# Editing a nanobody against a Prevotellaceae DUF3887 domain-containing protein

Target sequence (possibly one domain of the protein): MKKSIFLSSVFLSLLLISCGQKHDAEKLISNFLDNNLVDNDIREKTFSDIDSTFYINDSIVNAMRTNARTNRLVKKEAQYGTEKVSGKLLFMSVKYRKNDGTMQKFTFYMDPELEEIVAFKQDAI

Starting nanobody (VHH): QVQLQESGGGLVQPGGSLRLSCSASGSLSGINDVGWYRQALGKQRELVANILGLNLTLYIDSVKGRFTISRDNAKNMVYLQMNSLKPEDTAVYFCNAEQDTDGSRFGREHYWGQGTQVTVSS

The predicted pose of the binder on its target:
């Protein structure tokens, strides 16, 4: 049962990351990994908090998508959202373990409505 | 908390080379996005080069083939090798590091160096 304080300030809500957004982003990323990742031997996923950025533009999105394909991180025709970025993107990282014991870390970028994955990059652990 | 300090700027003739260095006083672990920006007199700060995540490098068109960004995590250093310098490259160059997913805020402005002047003139 949700209670007790309905903090309905629009400006405060825009400054704070809600639990609902985090769970939606985790589902979106998990679905993307399951459907599009070439090496989907995934164990022990851990997600960061969700955050936002204005510094990812169309050119960077295209570079990230090209890099993922060229390095065979994703299947031949990975399914992304629109490549046109109108300003803000949301992002979250995921770490997971492969069967060989190695760790992988990715940062995923998503549209502000959390409908589609826009791009992702591989990070150092 | 990361603090950045640039060095290696100076005066050079057209066609010359400079290597900029950016020293981080804190650990670069957990900061995977680094970059160089520049600001010419009377102009807005513009991206020059980035390393995004593990190995994705990006350059603006005007410096492709002439500039190379690199990082050395063991030394907590970021570099910009600048070759075939042109008068148009004259600017203050700023090192930038953006927190990955931990402690991230809007924009790349959370960790900036003080800048180093590069002047290319005959």

The site combined a helical stretch of the target (S59, I60, A63, M64, N67) with strand residues (F91, K105, T107, K121, Q122) and nearby loops. At the start, the binder's CDR2 lay against the helix and Q122 to A124, while CDR1 and CDR3 formed salt bridges with target lysines. Numbering runs sequentially along each chain and follows no antibody scheme.

All structures and binding outcomes here were computed, not measured. Each mutant was compared with the parent, the best design up to that point.

## 1. R108F

The binder's R108, in CDR3, had no steady target contact. Phenylalanine there was predicted to be neutral, and the parent was kept. The ring packed against target F91, but this aromatic contact brought no evident benefit.

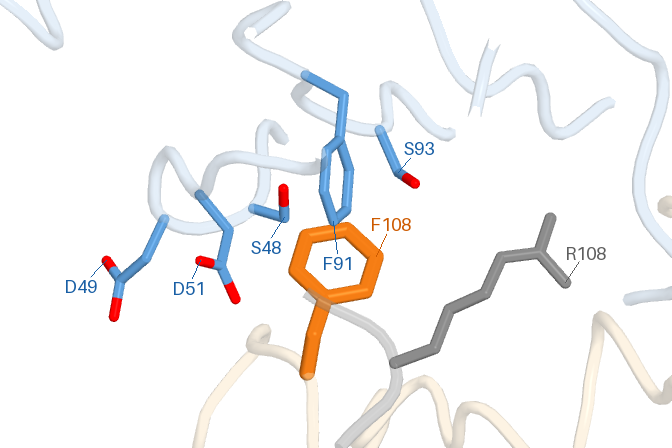
R108F near target D51, F91 and S93, with the old binder overlaid on the new pose (old side chain gray, new orange, target blue). Each close-up shows one of several predicted models, with close polar atoms joined by dashes; the discussion ignores those that don't recur across predictions.

## 2. F106M

F106, also in CDR3, had no lasting hold on the target. With methionine, predicted binding was essentially unchanged, and the parent stayed. M106 made no steady contact either, which probably explains the indifference.

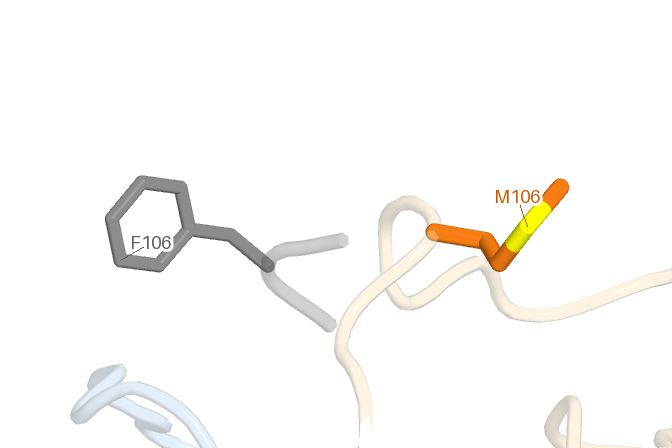
F106M, with the old binder overlaid on the new pose and no target residue close enough to draw.

## 3. D33S

D33 in CDR1 formed a salt bridge with target K121, while lying near the like-charged target D123. The serine mutant was far less likely to bind, by the model, and was dropped. It could not be placed on the target with confidence. Serine cannot supply a negative charge, so the bridge probably anchored the complex and outweighed any repulsion from D123.

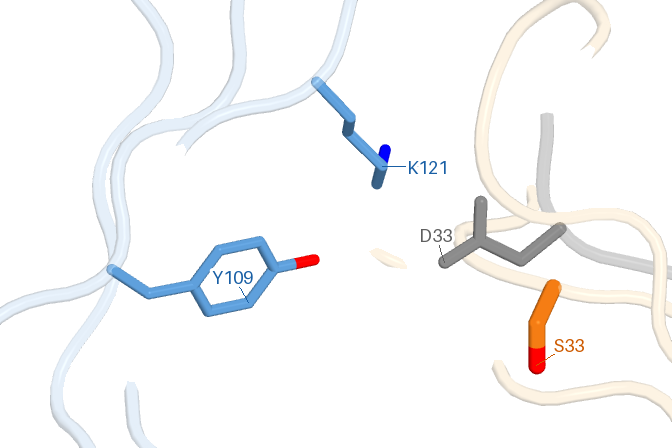
D33S with target Y109 and K121.

## 4. L58S

L58 in CDR2 packed against I60 on the target helix. Serine was predicted to be beneficial, and this mutant became the parent. S58 only grazed target S59, I60 and A63. A small polar residue may have let CDR2 settle differently, though the contacts did not explain the gain.

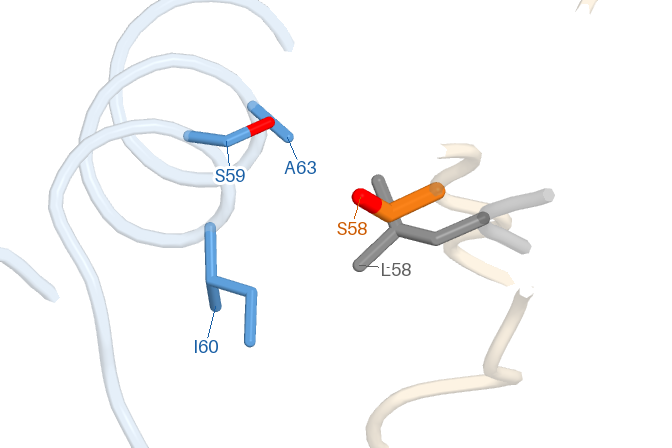
L58S with target S59, I60 and A63.

## 5. N32L and N50Y

N32 in CDR1 rested against target D123, and N50 in CDR2 brushed target I60. With both edits, predicted binding was weaker, so neither was kept. L32 still lay against D123 and Y50 packed on I60, but the binder's D102 lost a salt bridge with target K105. That loss, or a leucine beside a carboxylate, may have hurt; the two edits could not be judged separately.

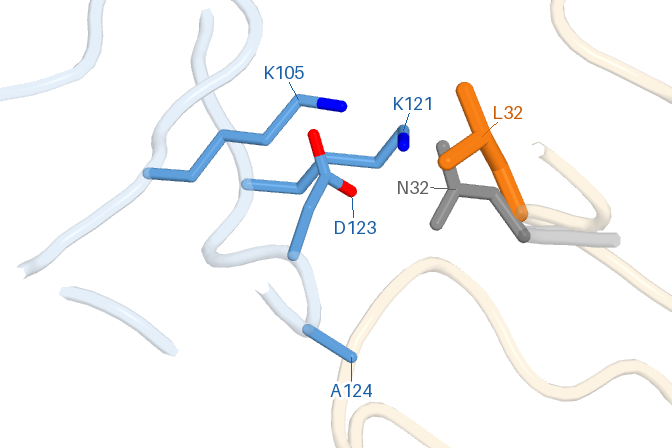
N32L with target K105, K121, D123 and A124.

## 6. S104G

S104 in CDR3 had no steady partner on the target. The glycine mutant was more likely to bind, by the model, and replaced the parent. G104 made only a glancing contact with target D49. Glycine allows backbone angles that serine disfavors, so the benefit may have come from loop shape.

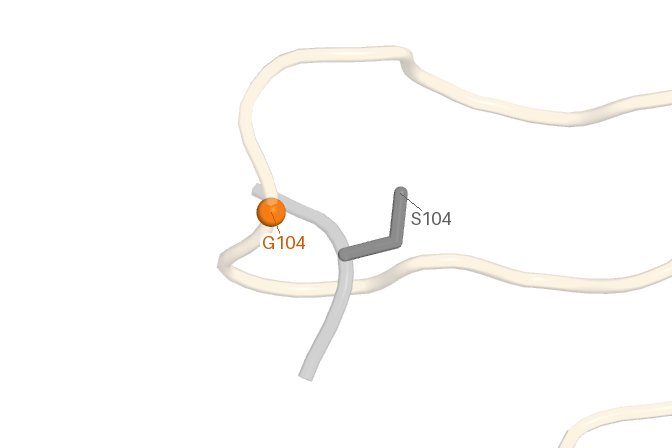
S104G, with no target residue close enough to draw.

## 7. R108F in the current parent

By now the binder's R108 packed against target F91 and T107, hydrogen-bonded to T107 and lay near the like-charged target K121. Phenylalanine was predicted to be strongly deleterious and was rejected. F108 packed against D51 and F91 without engaging T107, and the binder's N32 lost its packing on target D123. The same edit had been neutral in mutant 1, suggesting that arginine mattered only once it had partners.

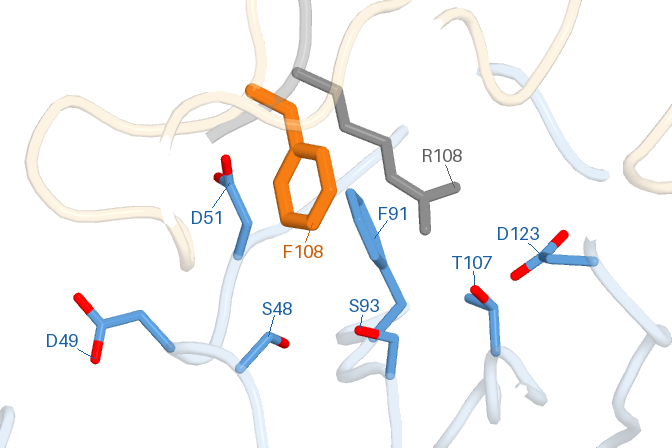
R108F with target D51, F91, T107 and D123.

## 8. D100E

D100 in CDR3 formed a salt bridge with target K105. Predicted binding was stronger with glutamate, which was carried forward. E100 kept the bridge, although the binder's N32 stopped packing against target D123. The extra methylene perhaps let the same charge reach the lysine more comfortably.

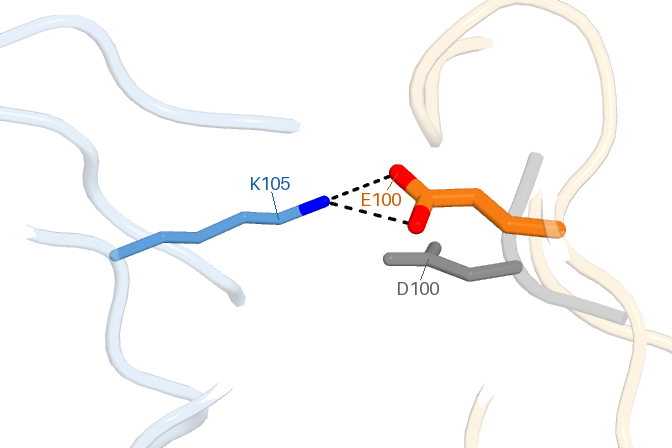
D100E with target K105.

## 9. Y59F

The binder's Y59, in CDR2, lightly touched target S59. Removing its hydroxyl was predicted to be neutral, and tyrosine was retained. F59 made the same faint contact, so the hydroxyl apparently contributed little.

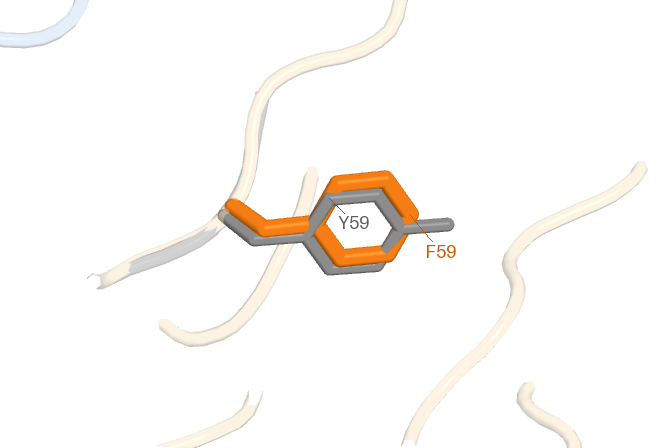
Y59F, with no target residue close enough to draw.

## 10. S58G

The binder's S58 grazed target S59 and I60. With glycine, predicted binding was much weaker, and serine stayed. G58 only brushed I60, and other contacts shifted. The binder's L52 left target I60 and packed on K121, E100 gained a hydrogen bond to target S93, and R108 lost a backbone hydrogen bond to target D51 while moving away from target K105. Glycine may have loosened the CDR2 backbone enough to disturb the whole fit.

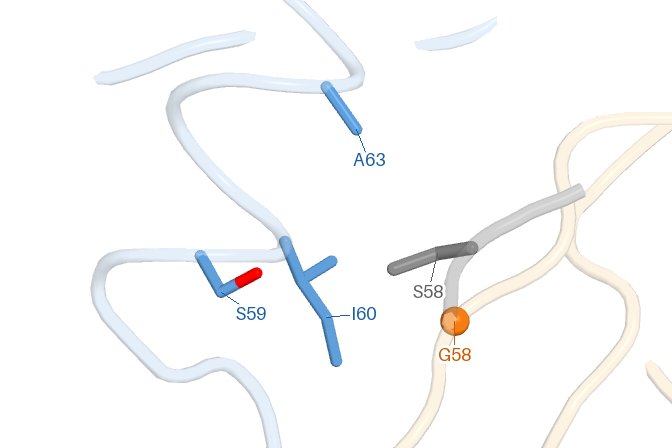
S58G with target S59, I60 and A63.

## 11. L54G

L54 in CDR2 made a backbone-to-backbone hydrogen bond with target Q122 and packed along Q122, D123 and A124. The glycine mutant was less likely to bind, by the model, and was set aside. The hydrogen bond survived but the packing vanished, suggesting that the leucine side chain contributed in its own right.

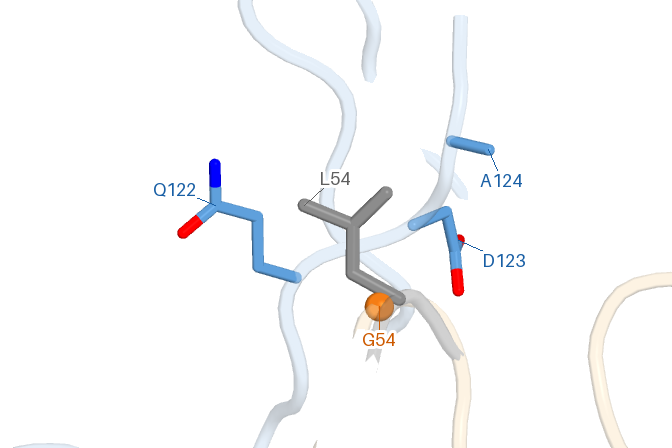
L54G with target Q122, D123 and A124.

## 12. L56V and R105K

L56 in CDR2 packed against target M64 and N67, and the binder's R105 in CDR3 skimmed target D49. Together the edits were predicted to be beneficial, and both entered the parent. V56 packed against A63, M64 and N67, the binder's N55 gained a hydrogen bond to N67, and the new lysine still only skimmed D49. The shorter valine may have let CDR2 sit closer to the helix, but neither edit was tested alone.

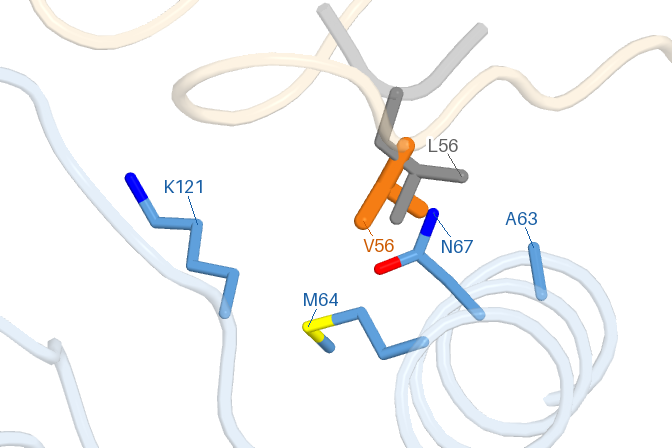
L56V with target A63, M64, N67 and K121.

## 13. L54N

The binder's L54 still held its backbone hydrogen bond to target Q122 and its packing along Q122 to A124. Asparagine was predicted to be deleterious and was not kept. N54 lost both, only grazing target N67, K121 and Q122. The binder's N55 lost its bond to N67 and V56 came off target M64, while N50, L52 and S58 gained packing on the helix. As with glycine, the likely cost was losing leucine's nonpolar bulk.

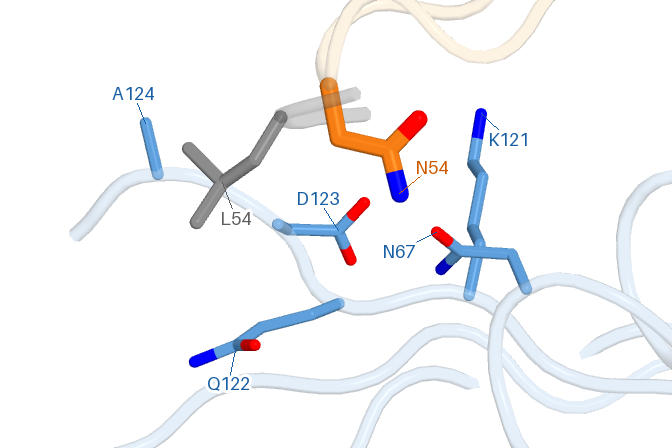
L54N with target N67, K121, Q122, D123 and A124.

## 14. T57A

T57 in CDR2 made slight contact with target A63. Predicted binding was weaker with alanine, so threonine remained. A57 touched A63 just as lightly, and the binder's L52 gained packing on target M64. These contacts did not explain the decline; β-branched threonine may have supported the local backbone.

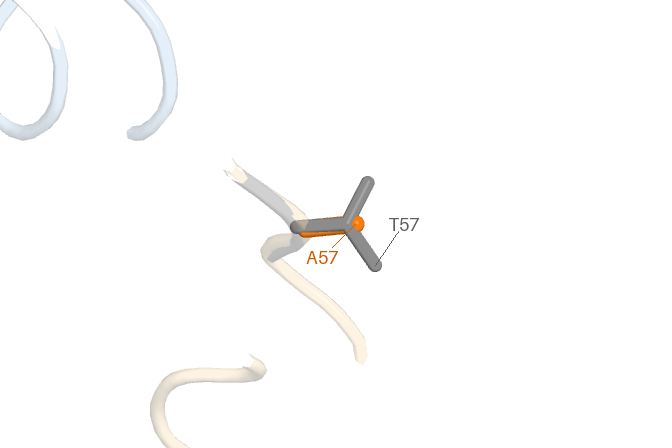
T57A, with no target residue close enough to draw.

## 15. L28I

L28 in CDR1 did not steadily touch the target. The isoleucine mutant was about as likely to bind, by the model, and the parent stood. I28 also stayed off the interface, where such a conservative swap would be expected to matter little.

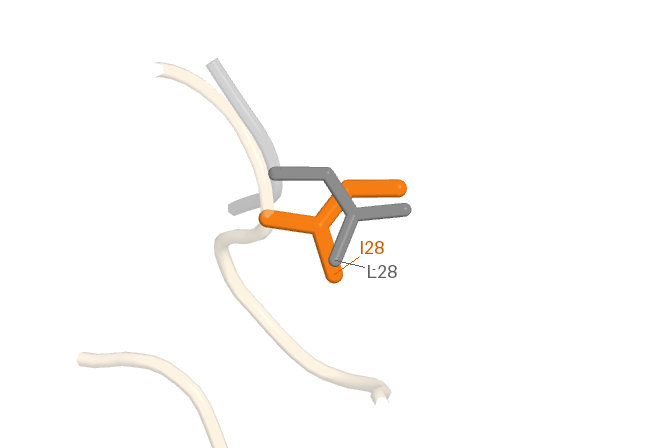
L28I, with no target residue close enough to draw.

## 16. N32Y

The binder's N32 lay in light contact with target K105, K121 and D123. Tyrosine was predicted to be strongly deleterious and was discarded. Y32 hydrogen-bonded to target K105 and packed against it and D123, while the binder's R108 moved away from that lysine. These changes looked favorable and did not account for the outcome. A larger residue may have crowded this charged patch, which would also fit mutant 5.

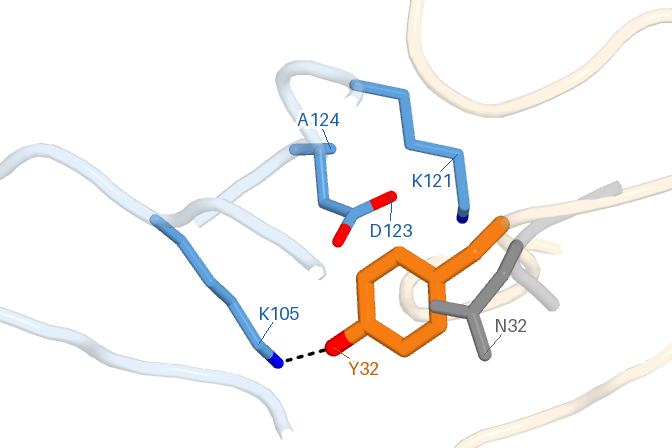
N32Y with target K105, K121, D123 and A124.

## 17. S58Y

In this parent, the binder's S58 packed against target I60. Tyrosine was predicted to be neutral, and serine was kept. Y58 spread across target S59, I60 and A63 with no net gain. Since a large ring was tolerated, size alone probably did not explain serine's earlier advantage over leucine.

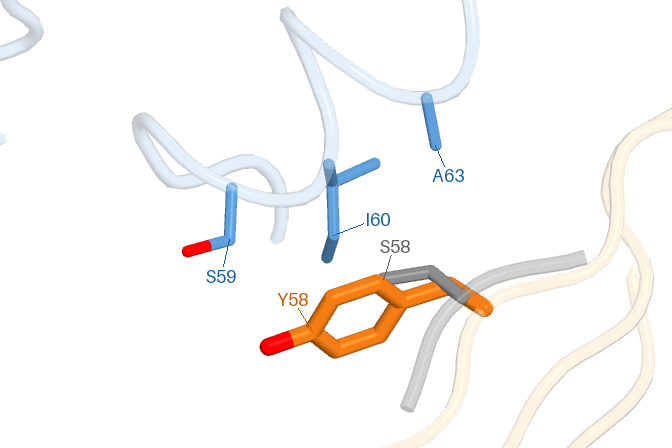
S58Y with target S59, I60 and A63.

## What this target wants from a binder

The best design was mutant 12, carrying L56V, L58S, D100E, S104G and R105K. Its predicted binding was much stronger than that of the start, and its interface was modelled with confidence.

Final nanobody: QVQLQESGGGLVQPGGSLRLSCSASGSLSGINDVGWYRQALGKQRELVANILGLNVTSYIDSVKGRFTISRDNAKNMVYLQMNSLKPEDTAVYFCNAEQETDGGKFGREHYWGQGTQVTVSS

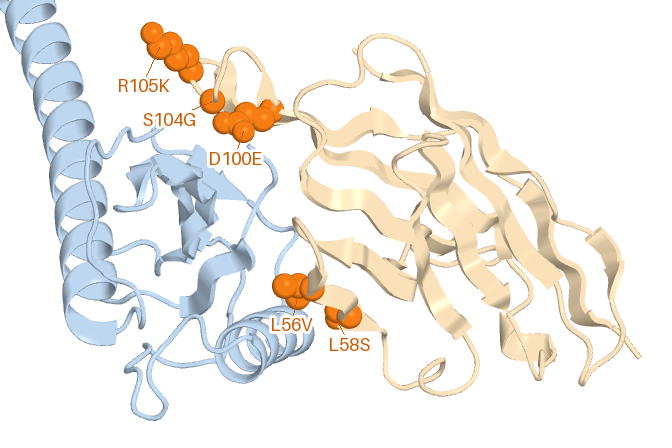
The final complex, with the target pale blue, the binder pale orange and side chains that differ from the start as orange spheres.

The predictions favored acidic partners for the target's lysines: D33 for K121, and glutamate over aspartate at binder position 100 for K105. They also favored arginine at 108, which in the final model packed against target F91 and T107, hydrogen-bonded to T107 and formed a salt bridge with D123.

In CDR2, they favored leucine at 54, covering target Q122 to A124 alongside a backbone hydrogen bond. The target helix was met by nonpolar L52 and V56, by framework L47 and by N55, which hydrogen-bonded to N67. Threonine was preferred to alanine at 57, and serine or tyrosine suited 58. The binder's H110 and W112 packed against target Y55 but were never varied. Away from the main contacts, glycine was favored at 104.

The predictions argued against removing the charge at 33, replacing an engaged R108 with phenylalanine, putting glycine or asparagine at 54, placing glycine at 58, or adding a bulky ring at 32. Extra contacts alone did not reliably improve predicted binding.